# Side-chain swaps in a minibinder against a DUF7344 protein

The target is a DUF7344 domain-containing protein from Haloferacaceae.

Target sequence: MAAQGHSGTNRNRVQRVQDVLGDPRRRRVLRELADLPTEQVDFETLADRVAQTAPTDRERLASDLHHIHLPKLADLGVITYDAKHRTITHHTCRVADVLALASEALEHTR

Starting binder sequence: PRRFFRRFYRGGPLTPEERREARELLRRLGLAEDIIEFMINASPHSSERVLERARERYPEEEARVILLVWEAMKLYMYIRAKRAARAR

This is the structural model for those sequences.
């Protein structure tokens, strides 16, 4: 028997996923990380890649990545961002967990 | 392998193999068949178009979560395909 007292918890987790992955800029970051040959990358390399197709200047982009996007992705658990050493590690398996969570919430709500 | 990744994200129709893989993934996740078919047929469209189409068929709350699942599925399949290509 499934634990049925998790209804409010699921809404909170889905809202967190929506807040983070509903933004195309953060989805783009994860795609750029997946395109790189290693799971760990330095901040400047990621910022340069994202900047290649962004209309925002490089300094503003780097500020947004550091202060907003990378922390939100880390809070969701799909990356680890070491701000002191300015390195990012992506966790591909965590995207599958996010997908499963959103799917359960969708079918539960119907 | 590189053309496969770009086709998936450029919005062309899915190949029969890609459709089979997506269906199997979505079925394992427990999604209803109508949702699965909606998502499979949405693949060539932008996120904005997908949300618009979902709103025509589903309540607003469901439509937004449908878009979220669809975006997460595309990202997962992209990541998985990139990893498989590197393993060779």
């Amino acid at each position: 028997m499934a634990a049925q007292g998790h209804s409010g918890t699921n809404r909170n987790r889905v809202q967190r996923v929506q807040d983070v992955l509903g933004d195309p800029r953060r989805r783009r970051v994860l795609r750029e990380l997946a395109d790189l040959p290693t799971e760990q990358v330095d901040f400047e390399t990621l910022a340069d890649r994202v900047a290649q197709t962004a209309p925002t200047d490089r300094e503003r982009l780097a500020s947004d990545l550091h202060h907003i996007h990378l922390p939100k992705l880390a809070d969701l658990g799909v990356i680890t961002y070491d701000a002191k050493h300015r390195t990012i590690t992506h966790h591909t398996c965590r995207v599958a967990d996010v997908l499963a969570l959103a799917s359960e919430a969708l079918e539960h709500t119907r | 392998p590189r053309r496969f990744f770009r086709r998936f994200y450029r919005g062309g129709p899915l190949t029969p193999e890609e459709r089979r893989e997506a269906r199997e993934l979505l079925r394992r996740l427990g999604l209803a068949e109508d949702i699965i078919e909606f998502m499979i047929n949405a693949s060539p469209h932008s996120s904005e178009r997908v949300l618009e189409r979902a709103r025509e068929r589903y309540p607003e709350e469901e439509a937004r979560v449908i878009l979220l699942v669809w975006e997460a599925m595309k990202l997962y399949m992209y990541i998985r395909a990139k990893r498989a290509a590197r393993a060779r």

All structures and binding effects described here were computed, not measured in a laboratory.

## 1. S47T, L68Q and I79R

Together, S47T, L68Q and I79R were predicted to impair binding severely relative to the starting design, the first parent. No reliable complex emerged. On binder helix 5, L68 had rested against target V17, Q18, L21 and A102, and I79 against target A34 and T92, while S47 on helix 4 only grazed target R27. Placing polar or charged groups on two largely nonpolar patches may explain the loss.

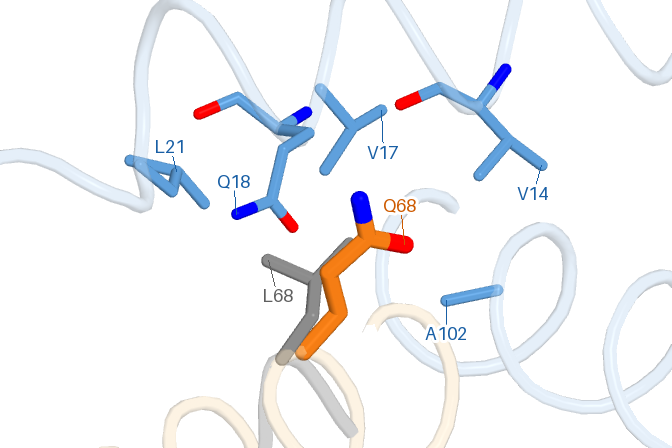
L68Q overlaid on the parent's pose near target V17, Q18, L21 and A102, with the old side chain gray, the new one orange and target residues blue. In every panel, a dashed line is a polar contact in that particular model; a bond that most other predictions lack is treated as absent in the text.

## 2. E62L, V69W and L75Y

With E62L, V69W and L75Y, all on helix 5, the modelled interface deteriorated sharply, leaving the binder's placement uncertain. Leucine could not keep the salt bridge from E62 to target R110. V69 had lain against target A102, and L75 against target L30 and V95, where larger aromatic rings may not have fitted.

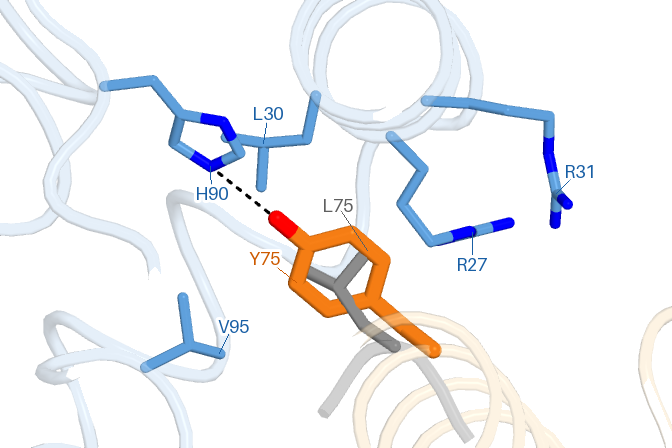
L75Y with target R27, L30, R31, H90 and V95.

## 3. L31I, M39V and R64Y

The design carrying L31I, M39V and R64Y came out far behind in the prediction, without a dependable binding mode. Binder loop residue L31 had contacted target S103 and E107, whereas binder M39 and R64 only brushed target L106 and Q18, respectively. These modest contacts did not explain so large a loss.

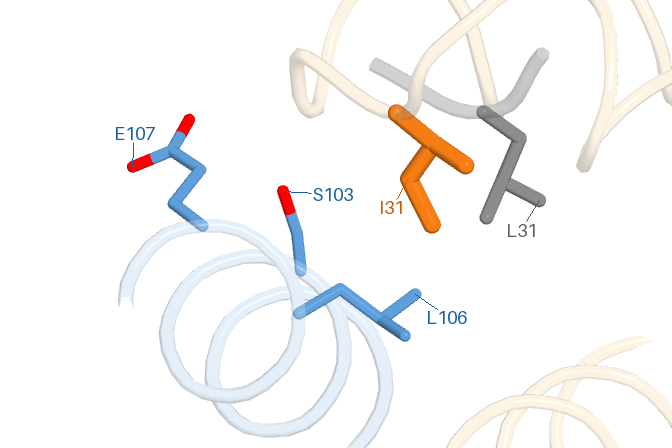
L31I beside target S103, L106 and E107.

## 4. Y9A, A32S and E71W

The swaps Y9A, A32S and E71W were predicted to strengthen binding greatly, and this design became the parent. On helix 5, E71 had formed a salt bridge with target R27; tryptophan instead lay against both R27 and target L30. Its broad ring can cover an arginine and a neighboring hydrophobic side chain together, plausibly outweighing the lost charge pair.

Y9A removed a helix 1 contact with target R31, and loop residue 32 kept its backbone hydrogen bond to target E107. Binder R83 also lost its salt bridge with target E39. This design alone could not apportion the gain among the swaps.

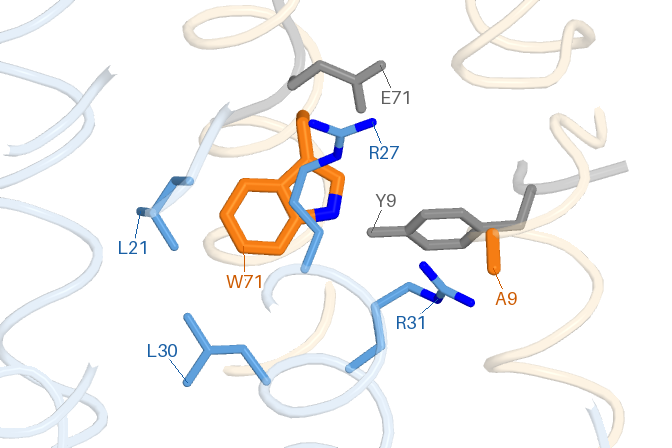
E71W and Y9A with target L21, R27, L30 and R31.

## 5. I66M and W71E

Combining I66M with the reversion W71E was predicted to weaken binding substantially. Glutamate recovered the salt bridge to target R27 but gave up target L30, and binder K82 lost a hydrogen bond to the backbone of target D35. Since methionine at helix 5 position 66 still contacted target L106, removal of the tryptophan seemed the likelier cause.

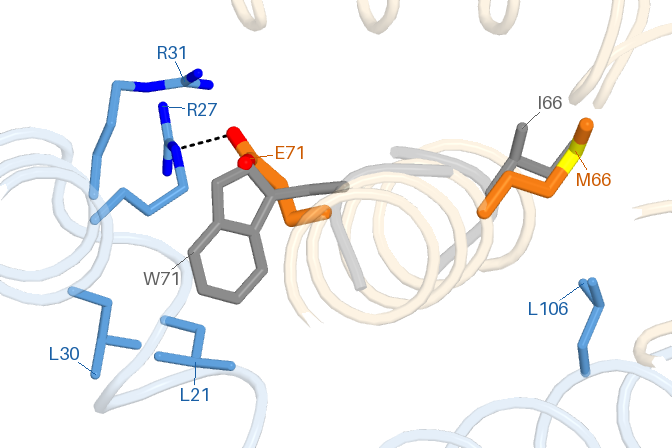
W71E and I66M with target L21, R27, L30, R31 and L106.

## 6. A9N and S32A

A9N and S32A left predicted binding essentially unchanged, and the parent was retained. Neither alanine nor asparagine at binder position 9 engaged the target consistently. A32 lacked the backbone hydrogen bond to target E107 and only skimmed target R110, while binder R64 gained a backbone hydrogen bond with target Q18. Serine at 32 therefore seemed dispensable for the gain in design 4.

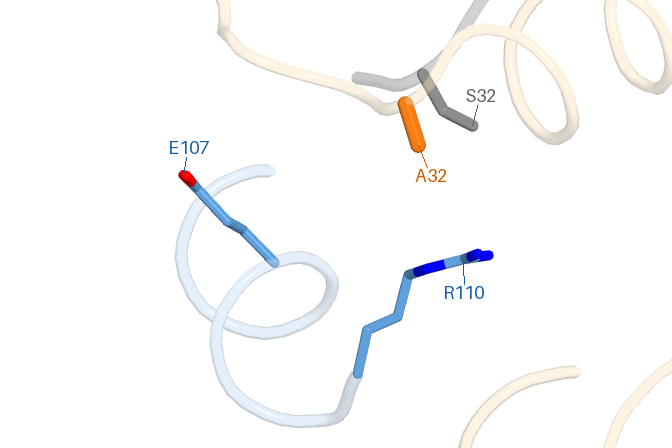
S32A near target E107 and R110.

## 7. L67A and R83Y

The modelled interface deteriorated with L67A and R83Y, both on helix 5. A67 lost the leucine's marginal contact with target R27. Y83 packed against target T92, which arginine had only grazed, and hydrogen-bonded to target E39, but binder L31 lost contact with target E107. The contacts offered no clear explanation, though L67 may have supported the binder's own fold.

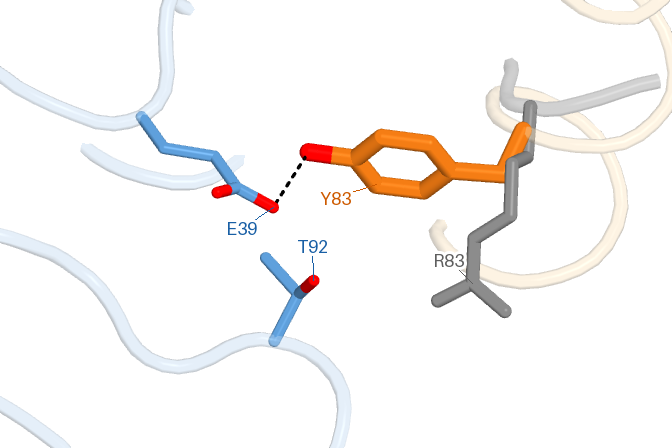
R83Y with target E39 and T92.

## 8. I66V, W71M and L75A

I66V, W71M and L75A were predicted to impair binding heavily, and no convincing complex formed in the model. Each shrank a helix 5 side chain that had covered the target: I66 at L106, W71 at R27 and L30, and L75 at V95. The combined loss of nonpolar packing was a plausible cause.

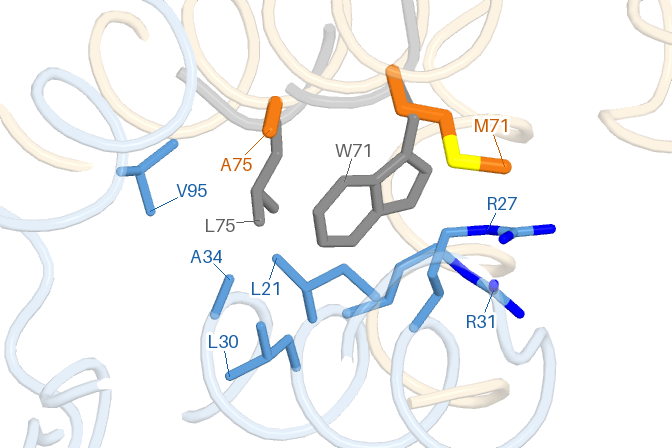
W71M and L75A overlaid on the parent's pose near target L21, R27, L30 and V95.

## 9. F5Y, L25H and W71E

With F5Y, L25H and W71E, the design fell far behind in the prediction and could not be placed with confidence. F5 on helix 1 had contacted target R31, and L25 on helix 2 had met target L99. Histidine is a more polar partner for that leucine, which may have compounded the removal of W71 from target R27 and L30.

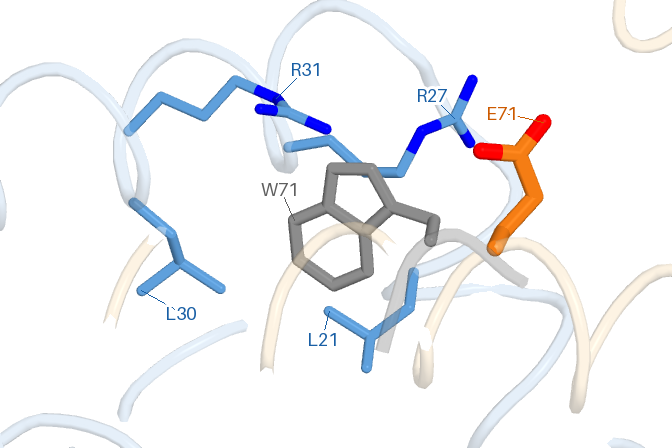
W71E beside target L21, R27, L30 and R31.

## 10. L29T, L68S and A72F

A large deterioration of the modelled interface followed L29T, L68S and A72F. On helix 2, T29 hydrogen-bonded to target S103 but lost the leucine's contact with target L99. S68 only skirted target V17 and Q18, leaving target L21 and A102. On helix 5, F72 traded alanine's contact with target L99 for target L21, V78, V95 and V98. This new hydrophobic packing either failed to compensate for the two lost leucines or was itself too bulky.

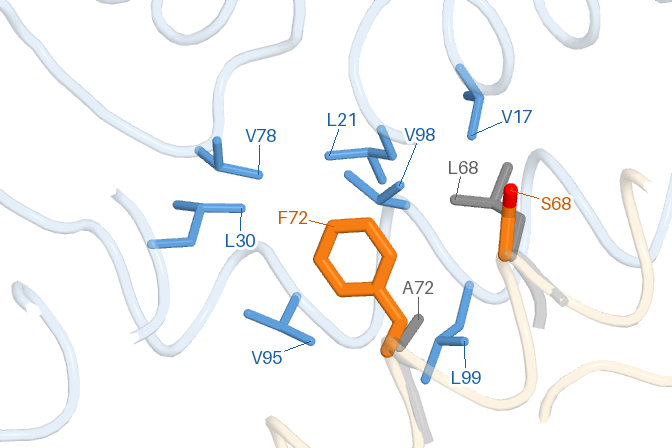
A72F and L68S with target V17, L21, V78, V95, V98 and L99.

## 11. A9M and K82M

The pair A9M and K82M was predicted to weaken binding markedly. M9 reached target R31, but M82 made no lasting contact. K82, late in helix 5, had hydrogen-bonded to the backbone of target A34, D35 and L36. Lysine's ammonium group suits the carbonyls exposed where a helix ends, and methionine cannot replace it in that role. Binder L31 and S32 also lost their contacts with target E107, suggesting a wider shift.

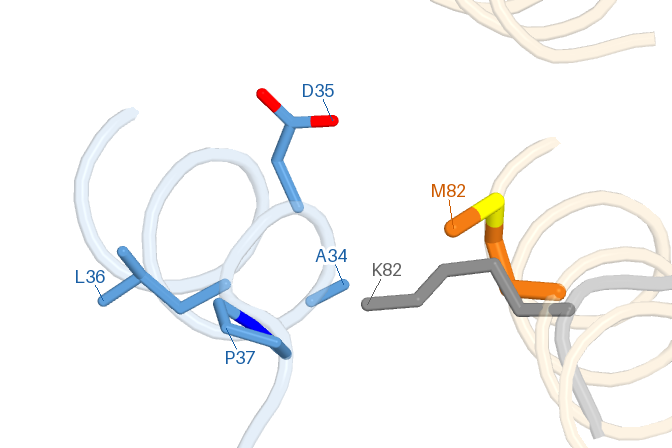
K82M with target A34, D35, L36 and P37.

## 12. G30K, I35W and A72E

G30K, I35W and A72E together came out far behind in the prediction, with no trustworthy docked structure. Binder A72 had sat against target L99, so glutamate probably put a charge into nonpolar surroundings. Tryptophan may also have crowded the site where I35, on helix 3, met target R110. Binder loop residue G30 had scarcely reached target E107, but glycine may have suited the turn.

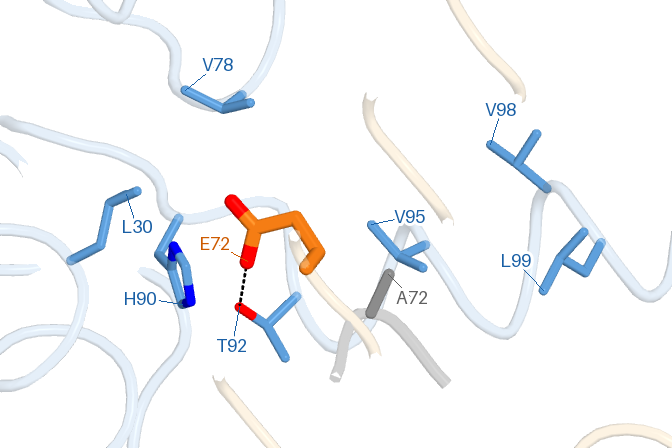
A72E among target L30, V78, V95, V98 and L99.

## 13. Y58E and Y78L

Swapping in Y58E and Y78L was predicted to impair binding greatly, and the binding mode became uncertain. Binder loop residue Y58 had made only glancing contact with target R110. Y78, on helix 5, had packed against target A34 and D35 and hydrogen-bonded to D35. Leucine lacks both the ring and the hydroxyl, making this the more evident loss, although the swaps were not separated.

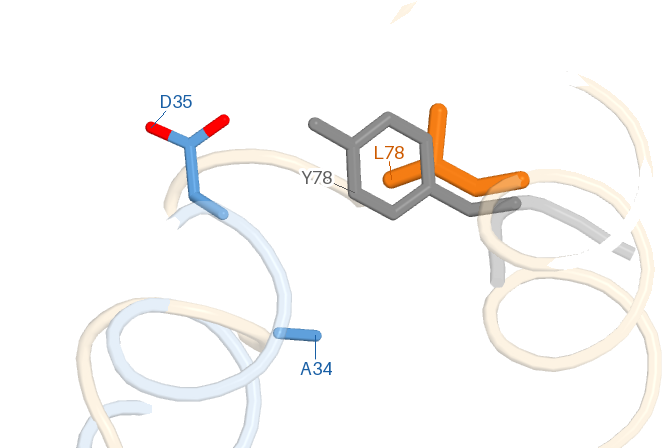
Y78L overlaid on the parent's pose beside target A34 and D35.

## 14. L31F, I66N and L68Y

Under L31F, I66N and L68Y, the modelled interface deteriorated badly and no credible arrangement remained. Binder L31 and I66 had both contacted target L106, where a polar asparagine would be a poor partner. L68 had fitted among target V17, Q18, L21 and A102. Glutamine, serine and now tyrosine at 68 had all appeared in much poorer designs, consistent with a preference for leucine's size and hydrophobicity.

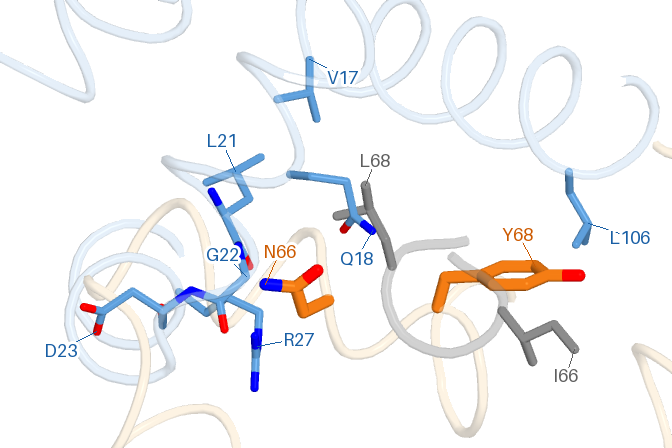
L68Y and I66N overlaid on the parent's pose near target V17, Q18, L21 and L106.

## 15. R2E and W71E

R2E with W71E was predicted to weaken binding. On helix 1, R2 had only brushed target D35, and E2 made no consistent contact. E71 again paired with target R27 without reaching target L30. Binder L75 picked up that leucine, but binder L68 lost target L21, and K82 lost its hydrogen bonds to the backbone of target A34 and D35. With the other swap so peripheral, this was the clearest evidence favoring tryptophan at 71.

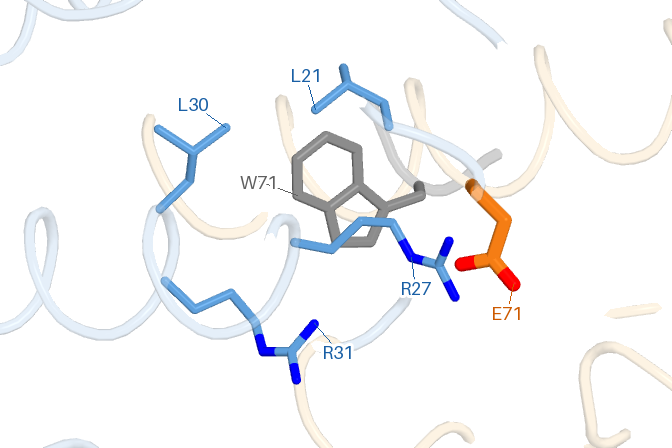
W71E with target L21, R27, L30 and R31.

## 16. F5A, E62L and A72G

The design with F5A, E62L and A72G came out behind in the prediction. A5 no longer reached target R31. L62 kept contact with target L106 and added T109, but lost the salt bridge to target R110. G72 only grazed target V95 and L99, and glycine may have destabilized helix 5. A regained salt bridge between binder R83 and target E39 evidently did not offset these losses.

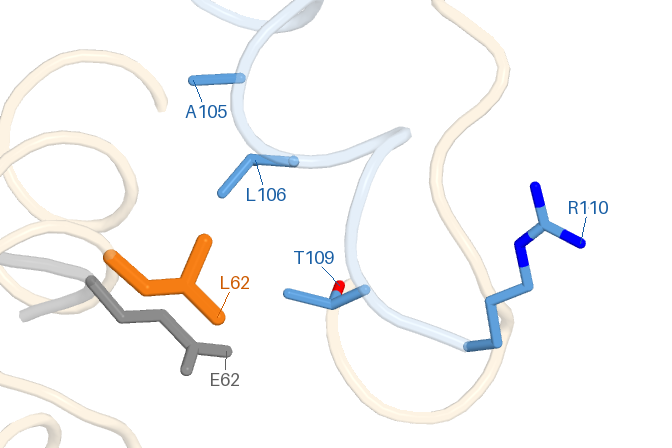
E62L with target A105, L106, T109 and R110.

## 17. S47D and V65L

S47D and V65L were predicted to improve binding, and both were kept. Where S47 had only skimmed target R27, aspartate formed salt bridges with target R27 and R31. On helix 5, the longer L65 retained target L106 and exchanged target A102 for Q18 and A105. Binder W71 also gained target L21, and R83 again paired with target E39. Either the charge pairing or the extended packing could have driven the gain.

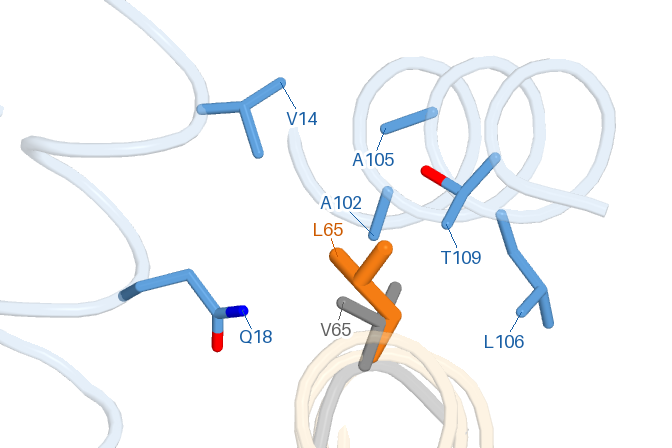
V65L with target V14, Q18, A102, A105, L106 and T109.

## What the predictions favor

Design 17 was the best overall, carrying Y9A, A32S, S47D, V65L and E71W. Its interface was modelled with confidence, and it came out far ahead of the starting design in the prediction.

Final binder sequence: PRRFFRRFARGGPLTPEERREARELLRRLGLSEDIIEFMINASPHSDERVLERARERYPEEEARLILLVWWAMKLYMYIRAKRAARAR

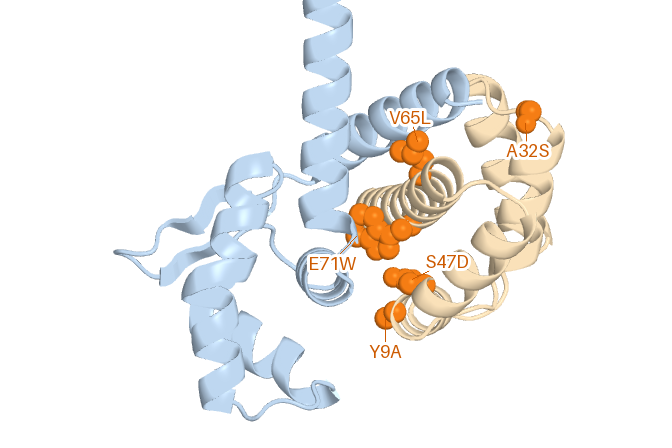
The final complex, with the target pale blue, the binder pale orange and side chains that differ from the start as orange spheres.

The predictions favor a nonpolar face on binder helix 5, although grouped swaps leave individual contributions uncertain. That face has L68 against target V17, L21 and A102, L65 and I66 against target L106, compact V69 and A72 against target A102 and L99, and L75 and I79 against target V95. Binder L25 and L29 add cover over target L99. Position 71 has the strongest support, favoring tryptophan across target L21, R27 and L30.

Around this core, the models favor complementary polar groups. Binder D47 pairs with target R27 and R31, and binder D34 and E62 with target R110. Binder Y78 donates a hydrogen bond to target D35, and K82 engages the target backbone from A34 to L36. Binder positions 9 and 32 appear more tolerant.

The predictions argue against glutamate at 71, polar or charged side chains within the nonpolar face, and the loss of hydrogen-bonding groups at 78 and 82. They also discourage shrinking the core side chains or forcing aromatic rings into positions 68, 69, 72 and 75.